# Substitutions in a minibinder against a DDE Tnp4 domain-containing protein

The target was a DDE Tnp4 domain-containing protein from Ditrysia.

Target sequence: MYIGISKECYFLIELLHRHTNINREHILLCLKKIRLNSTFSELEDNFGISLSYASKLFLRNLPIISSFLKPFIVNLDKNLIKRNLPIAFRHNYHNVSCIIDCLEIDIQKPSKALHQALTWSEYKKGNTVKYLISCTPNGLVNYVSQGFGGRASDVTIVENCNFLDGLQQGTCILADRGFKHLEQILHEKGIKLLRPPSVNAGAMLSKTEVRQTKIIASLRIHIERVIRRVREFHMLKQHSVINTNICRVLDHVIIIACALINLQDSLIK

Starting binder sequence: GWEEFLKRLLERVMSEEAAEFIVSNIKTMEELKETLIHVFMIILHNGELTEEDMEDTLEVAKEGPQLYELMSDFVNYIREQRS

Co-folded model of the target and the binder:
């Protein structure tokens, strides 16, 4: 039963159905699973299908839905850089094109010892998968990496996904203090790293450093908001644990969430 | 048609030179769709996408039936969310 289908959800389902050829009820099932973290048992009851069929529908359809939605994760700079043109629409201090952070998703402990070790996060004290996420200075998601085991450092993730391949010489990336070890690698590519300043005990910030700190804080709000919006999808909320059978499509869930955030945020403005 | 329209949209978010380079290097319908979605998303995110922009897009998209179907559905999605 489709009681409470929002106007946004109805037209999103129609858009997806027309361009993926997935049955409208199956799209609703997938979106309900992601947004509400409905169990497959609940989906069995709500849609009048077996649990195993609900699981099969989810796992089969998510890559298709993700593929259609991926263009809504917007990166015109990547196209320009691949064609050796300067980035034409940088509009803020230090030519910031990307504000980056990592998103860490809790997963069920893997059965294999190697996978347990590769996904162990000392920060979370549990098994996780990490994603690098980037947004523009005004909050439009423009990059999402593949998943990495939680043992990987944020720097390792940046080095081992294709994020850096899409960056143009002369651009600036805003990142958290934990990304300081990227500075040398980025410098070699002609890319500037902007991070919150380190404050020594008792040290006074210069007038320039105070202004830069305010600008950094104002821009960081955008990536913090993106991460918060990703967490508002109940499957991805903090402390939600992804079952092993879902892990193989988790990358697609992240892509779908980020694309939908772009669509939702753009319409509010 | 579509080349001139897409160039004008791109010029709202980049230099004339960059816009011309992107348009002249679109080789496939898939590249056209992706580029159009990208520039639409930027203009929409900035709060600058007008009803005229959407009508002009639909007129130009008639040159390709699959492009028209996609853009018509996307414009309808935008319109319904705004009402």
């Amino acid at each position: 039963m489709y009681i409470g289908i929002s106007k946004e959800c109805y037209f999103l389902i129609e858009l997806l159905h027309r361009h993926t050829n997935i049955n409208r009820e199956h799209i609703l099932l997938c979106l309900k699973k992601i947004r509400l973290n409905s169990t497959f048992s609940e989906l069995e009851d709500n849609f009048g299908i077996s649990l195993s069929y609900a699981s099969k529908l989810f796992l089969r359809n998510l890559p298709i839905i993700s593929s259609f939605l991926k263009p809504f994760i917007v990166n015109l700079d990547k196209n320009l850089i691949k064609r050796n043109l300067p980035i034409a629409f940088r509009h803020n201090y230090h030519n910031v094109s990307c504000i980056i952070d990592c998103l860490e998703i809790d997963i069920q402990k893997p059965s294999k010892a190697l996978h347990q070790a590769l996904t162990w996060s000392e920060y979370k004290k549990g098994n996780t998968v990490k994603y690098l996420i980037s947004c523009t200075p005004n909050g439009l998601v423009n990059y999402v990496s593949q998943g990495f085991g939680g043992r990987a450092s944020d720097v390792t993730i940046v080095e081992n996904c294709n994020f850096l391949d899409g960056l143009q010489q002369g651009t600036c990336i805003l990142a958290d203090r934990g990304f300081k070890h990227l500075e040398q690698i980025l410098h070699e590519k002609g890319i500037k790293l902007l991070r919150p300043p380190s404050v020594n005990a008792g040290a006074m910030l210069s007038k320039t450093e105070v202004r830069q700190t305010k600008i950094i804080a104002s821009l960081r709000i955008h990536i913090e908001r993106v991460i918060r919006r990703v967490r508002e999808f109940h499957m991805l909320k903090q402390h939600s644990v992804i079952n092993t059978n879902i892990c193989r499509v988790l990358d697609h869930v992240i892509i779908i969430a980020c694309a939908l955030i772009n669509l939702q945020d753009s319409l509010i403005k | 048609g579509w080349e001139e329209f897409l160039k004008r949209l791109l010029e709202r978010v980049m230099s004339e030179e960059a816009a011309e380079f992107i348009v002249s290097n679109i080789k496939t319908m898939e590249e056209l769709k992706e580029t159009l979605i990208h520039v639409f998303m930027i203009i929409l995110h900035n709060g600058e996408l007008t009803e005229e922009d959407m009508e002009d897009t639909l007129e130009v998209a008639k040159e390709g039936p699959q492009l028209y179907e996609l853009m018509s559905d996307f414009v309808n999605y935008i319109r319904e969310q705004r009402s």

All structures and binding effects described here were computed, and would need to be confirmed by experiment.

## Helix 5 and the rim of the interface

The first variant carried Phe74Trp in binder helix 5, where the phenylalanine packed against target Phe72 and Leu263. It scored level with the parent, the best design so far, and was not kept. Tryptophan met the same partners, suggesting that this hydrophobic patch had room for a larger ring but nothing more to offer it.

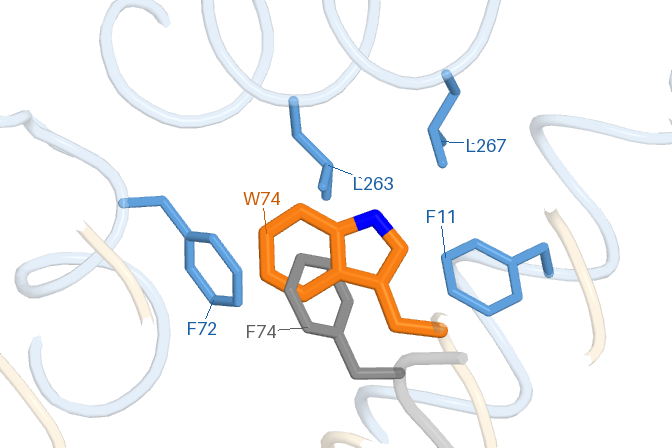
Phe74Trp beside target Phe11, Phe72, Leu263 and Leu267, with the old side chain in gray, the new one in orange and target residues in blue. Only one of the repeated predictions is pictured each time, with dashes for its possible hydrogen bonds; the discussion ignores those that don't recur across predictions.

Val13Trp and Phe21Asn came next. Val13, in binder helix 1, grazed target Leu76, Ala88 and Phe89, while Phe21, in helix 2, rested on target Arg83 and Leu85. Together they were expected neither to help nor to hurt, and the parent was retained. Neither new side chain held a lasting contact with the target, so the original packing here probably contributed little.

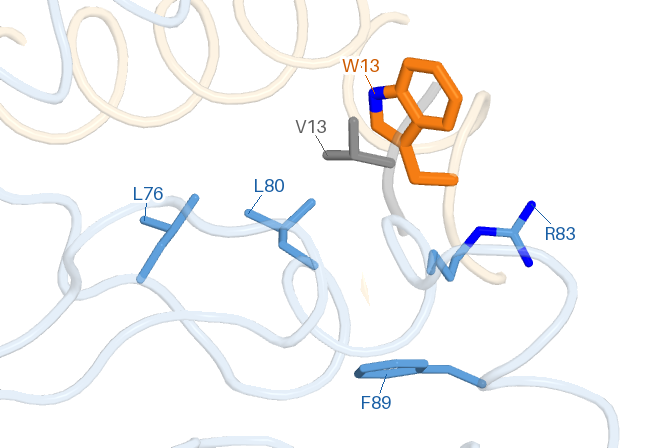
Val13Trp with target Leu76, Leu80, Arg83 and Phe89.

Glu80Thr changed a helix 5 residue that lay against target Phe11 and hydrogen-bonded through its backbone to target Lys7. The variant scored about even with the parent and was set aside. Threonine preserved both interactions and also packed on Lys7. A backbone bond needs no particular side chain, which may explain why the acid was dispensable.

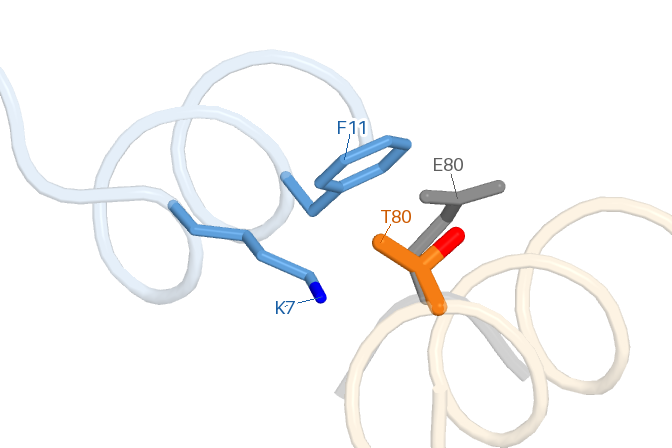
Glu80Thr with target Lys7 and Phe11.

Met14Ile was paired with Glu69Arg. Met14, in a binder loop, touched target Ala88, and Glu69, in helix 5, formed a salt bridge with target Arg18 and packed on His19. Predicted binding was essentially unchanged, and neither substitution was carried forward. Ile14 lay against target Asn79 and Leu80. Arg69 stayed on His19 and brought a like charge close to Arg18, but also hydrogen-bonded to that residue's backbone. The salt bridge may have mattered little, or gains and losses may have cancelled.

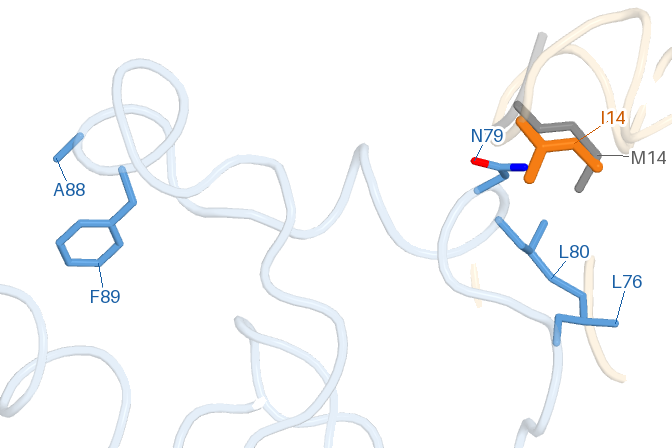
Met14Ile with target Leu76, Asn79, Leu80, Ala88 and Phe89.

## Helix 3 and the surrounding positions

Asn25Trp and His45Tyr replaced polar residues with aromatic ones. Asn25, in binder helix 2, packed on target Arg83 and bonded to it through the binder backbone. His45, in helix 3, lay against target Asn138 and Leu140, with hydrogen bonds to the Asn138 backbone and to Ser266. The variant scored far below the parent and was dropped. It could not be placed on the target with confidence, so there were no new contacts to interpret. Either larger ring might have crowded its site.

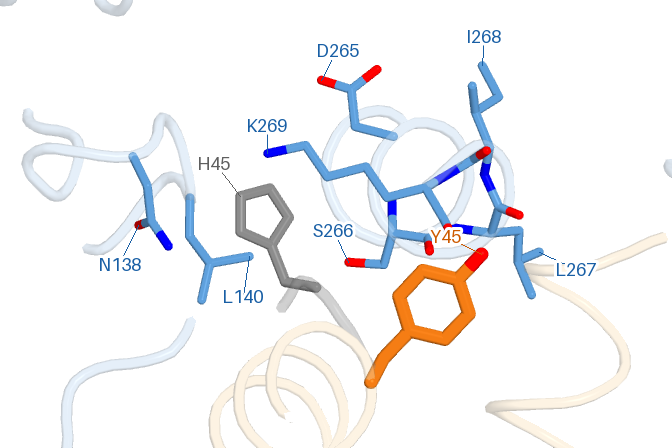
His45Tyr, with the variant laid onto the parent's pose, among target Asn138, Leu140 and Asp265 to Lys269.

His38Asn altered a helix 3 residue that packed on target Pro71, Val74 and Leu76 and hydrogen-bonded to the Pro71 backbone. This substitution was expected to help, and the variant became the parent. Asparagine remained against Val74 and Leu76 while bonding to the backbone of Pro71, Asn75 and Leu76. Its compact amide, which both donates and accepts hydrogen bonds, probably fitted this exposed stretch of main chain better than a ring did. Elsewhere, binder Ala18 met target Leu80 and binder Ile42 met target Ile81, while binder Phe21 left its partners.

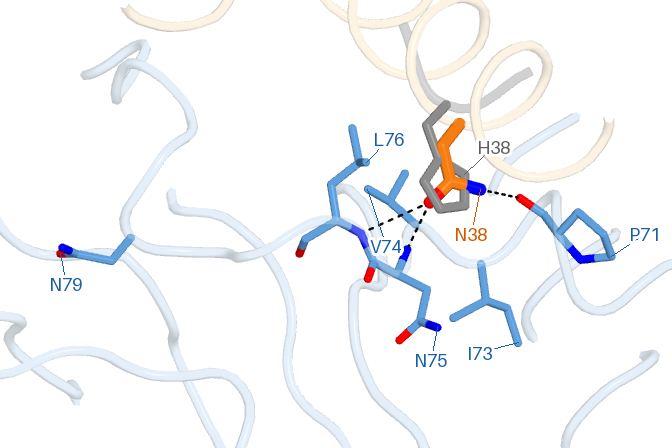
His38Asn with target Pro71, Ile73, Val74, Asn75, Leu76 and Asn79.

The Asn38 parent then received Ile37Ala and Ile78Leu. Ile37, in helix 3, covered target Pro71 and Phe72, and Ile78, in helix 5, packed on target Leu267. The pair was expected to hurt badly and was discarded. Ala37 still reached the same residues, but Leu78 only brushed Leu267, and the bond from binder His45 to target Ser266 disappeared. Poorer filling of the hydrophobic interface was a plausible cause, although the loss could not be assigned to either position.

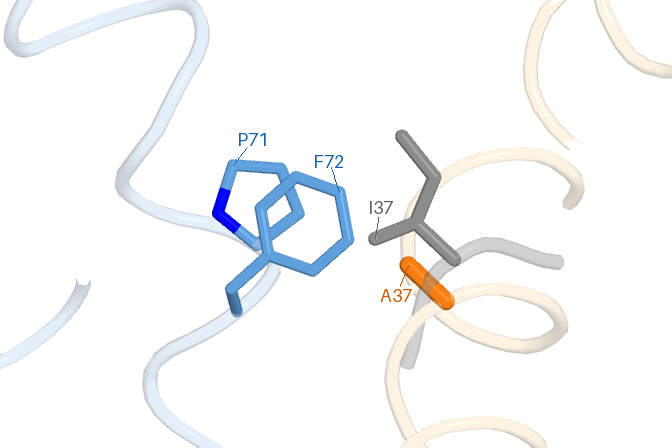
Ile37Ala with target Pro71 and Phe72.

Another variant combined Val13Leu with Ile37Met. In this parent, binder Val13 shared a backbone-to-backbone hydrogen bond with target Lys82, and Ile37 sat on Pro71 and Phe72 as before. The combination scored below the parent, which stayed in place. Both new residues kept those interactions, so their contacts did not explain the decline. Isoleucine's branched shape may have suited position 37 better than either alanine or flexible methionine, but neither was tested alone.

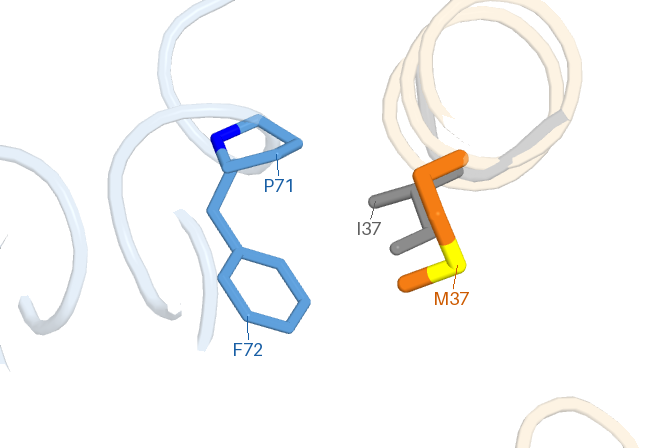
Ile37Met with target Pro71 and Phe72.

Thr28Asp put an acid on a binder loop, at a residue with no persistent target contact. No appreciable effect was expected, and it was not adopted. Aspartate also stayed clear of the target, presumably leaving its charge in solvent.

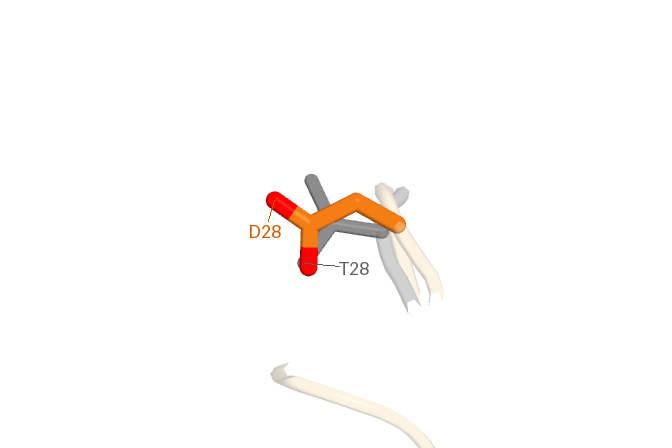
Thr28Asp, with no target residue near enough to be drawn.

Asn38Trp was introduced with Ile78Val. Binder Asn38 had bonded to the backbone of target Pro71, Asn75 and Leu76, and binder Ile78 had rested on target Leu267. Scoring far below the parent, this variant was rejected. Trp38 packed on target Val74, Asn75 and Leu76 without the hydrogen bonds, while Val78 still touched Leu267. The binder shifted, bringing its Glu34 near the like-charged target Asp77. A bulky ring probably fitted poorly against the target backbone, though shortening residue 78 may also have contributed.

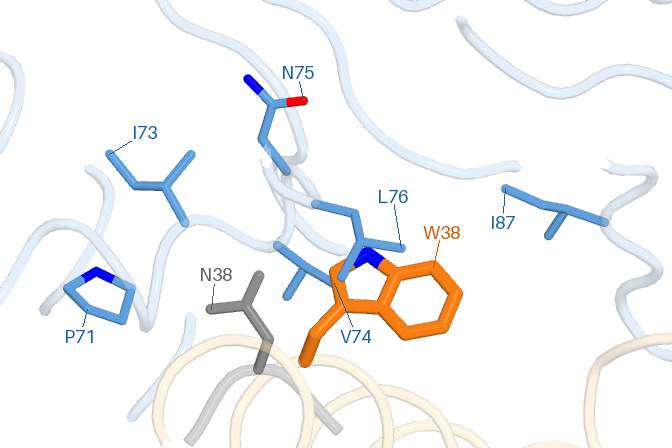
Asn38Trp with target Pro71, Ile73, Val74, Asn75, Leu76 and Ile87.

His45Val removed the binder imidazole that lay on target Leu140 and bonded to Ser266 and the Asn138 backbone. The variant scored on a par with the parent, so histidine was retained. Valine packed on Leu140 and Ser266 without those bonds, and binder Leu70 and Phe74 gained contact with target Leu15. The hydrogen bonds thus seemed replaceable by modest packing. If tyrosine had contributed to the earlier loss, its bulk was a likelier reason than the missing histidine.

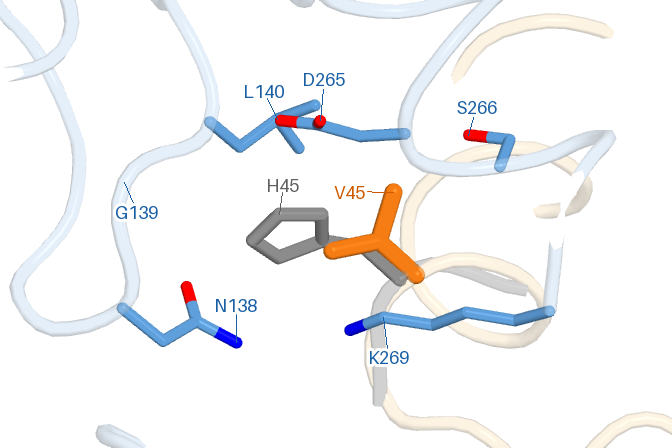
His45Val with target Asn138, Gly139, Leu140, Asp265, Ser266 and Lys269.

## Polar positions on helix 5 and the loop after helix 1

Asp73Leu changed a helix 5 residue that lay against target Arg18 and His19, forming a salt bridge with the former and a hydrogen bond with the latter. The substitution was expected to hurt and was not kept. Leucine packed on target Glu14, Leu15 and Arg18 but could make neither polar interaction. Nonpolar contact apparently did not repay the loss of a carboxylate beside these basic residues, in contrast to the tolerance seen at binder position 69.

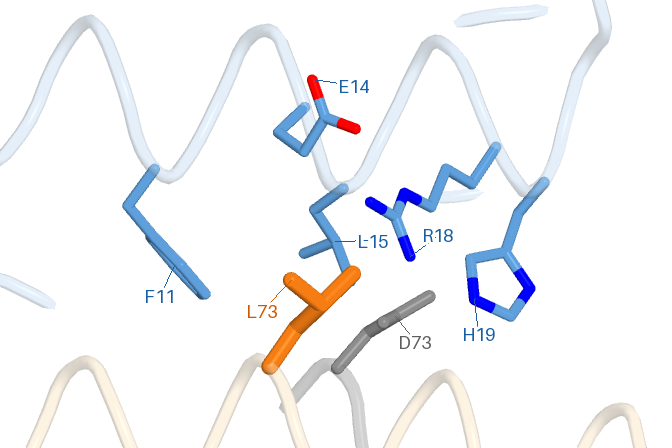
Asp73Leu with target Phe11, Glu14, Leu15, Arg18 and His19.

Met14Lys and Gln81Lys added positive charge at separate edges of the interface. In the parent, binder Met14 only skimmed target Leu76, Leu80, Ile81 and Lys82, while binder Gln81, in helix 5, packed on target Glu8 and Leu267. The variant scored above the parent and replaced it. Lys14 lay along Leu76 and Leu80 and formed a salt bridge with target Asp77. Lys81 paired with Glu8 and hydrogen-bonded to the backbone of target Leu267 and Ile268. The pose shifted, and binder Asn38 gave up its bonds to Pro71 and Leu76. Charge complementarity probably favored the pair, but the contribution of each lysine was not isolated.

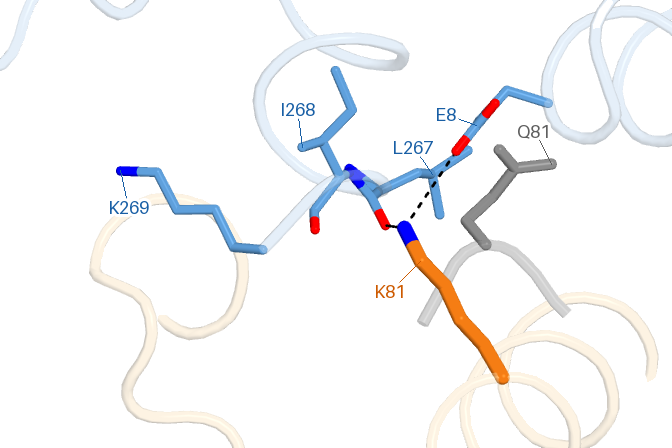
Gln81Lys, with the old binder laid onto the new pose, beside target Glu8, Leu267, Ile268 and Lys269.

Lys14Met and Ala18Gly were then made in this parent. Binder Lys14 had bridged to target Asp77 and packed on Leu76 and Leu80, whereas Ala18, in helix 2, made only glancing contact with Leu80. The result scored below the parent, and both substitutions were abandoned. Met14 kept only Leu80, which Gly18 still grazed. The binder moved again, and its Leu10 and Ile42 came away from Leu76. The decline was consistent with a useful salt bridge at position 14, but glycine could also have destabilized helix 2.

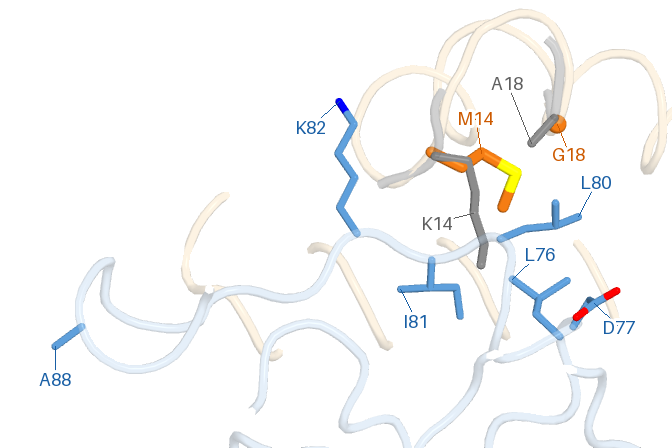
Lys14Met and Ala18Gly with target Leu76, Asp77, Leu80, Ile81, Lys82 and Ala88.

## The resulting interface

The best design carried Met14Lys, His38Asn and Gln81Lys. It scored far above the starting binder, and its interface was predicted with confidence.

Final binder sequence: GWEEFLKRLLERVKSEEAAEFIVSNIKTMEELKETLINVFMIILHNGELTEEDMEDTLEVAKEGPQLYELMSDFVNYIREKRS

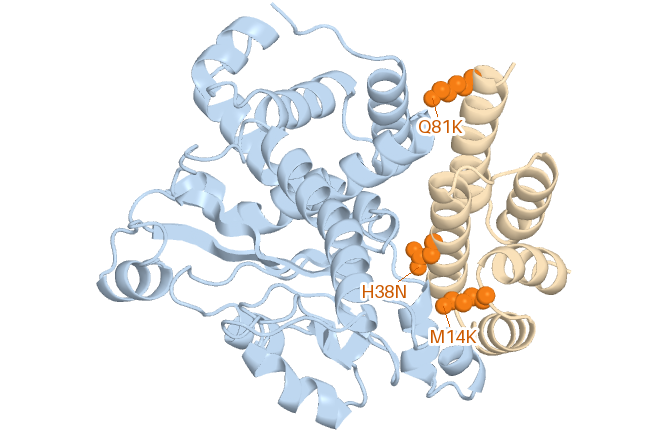
The final complex, with the target in pale blue, the binder in pale orange and side chains that differ from the start as orange spheres.

The predictions favored a hydrophobic center on binder helices 3 and 5. Ile37, Met41, Ile42, Leu70, Phe74 and Tyr77 covered a target surface that included Phe11, Leu15, Pro71, Phe72, Val74, Leu76, Leu263 and Leu267. Of these binder residues, only Ile37 and Phe74 were varied, and position 74 accepted either phenylalanine or tryptophan. Isoleucine appeared the safest choice at 37 and 78, since every variant that replaced it scored lower, though always alongside another substitution.

Around this center, the predictions favored a small amide at binder position 38 beside target Val74 to Leu76, an acid at 73 facing target Arg18 and His19, and lysines at 14 and 81 facing target Asp77 and Glu8. Binder positions 28 and 80 tolerated the changes tried, as did 45 with valine. The computed results argued against leucine at 73 and, less directly because they came in pairs, against large aromatic residues at 25, 38 or 45 and glycine at 18.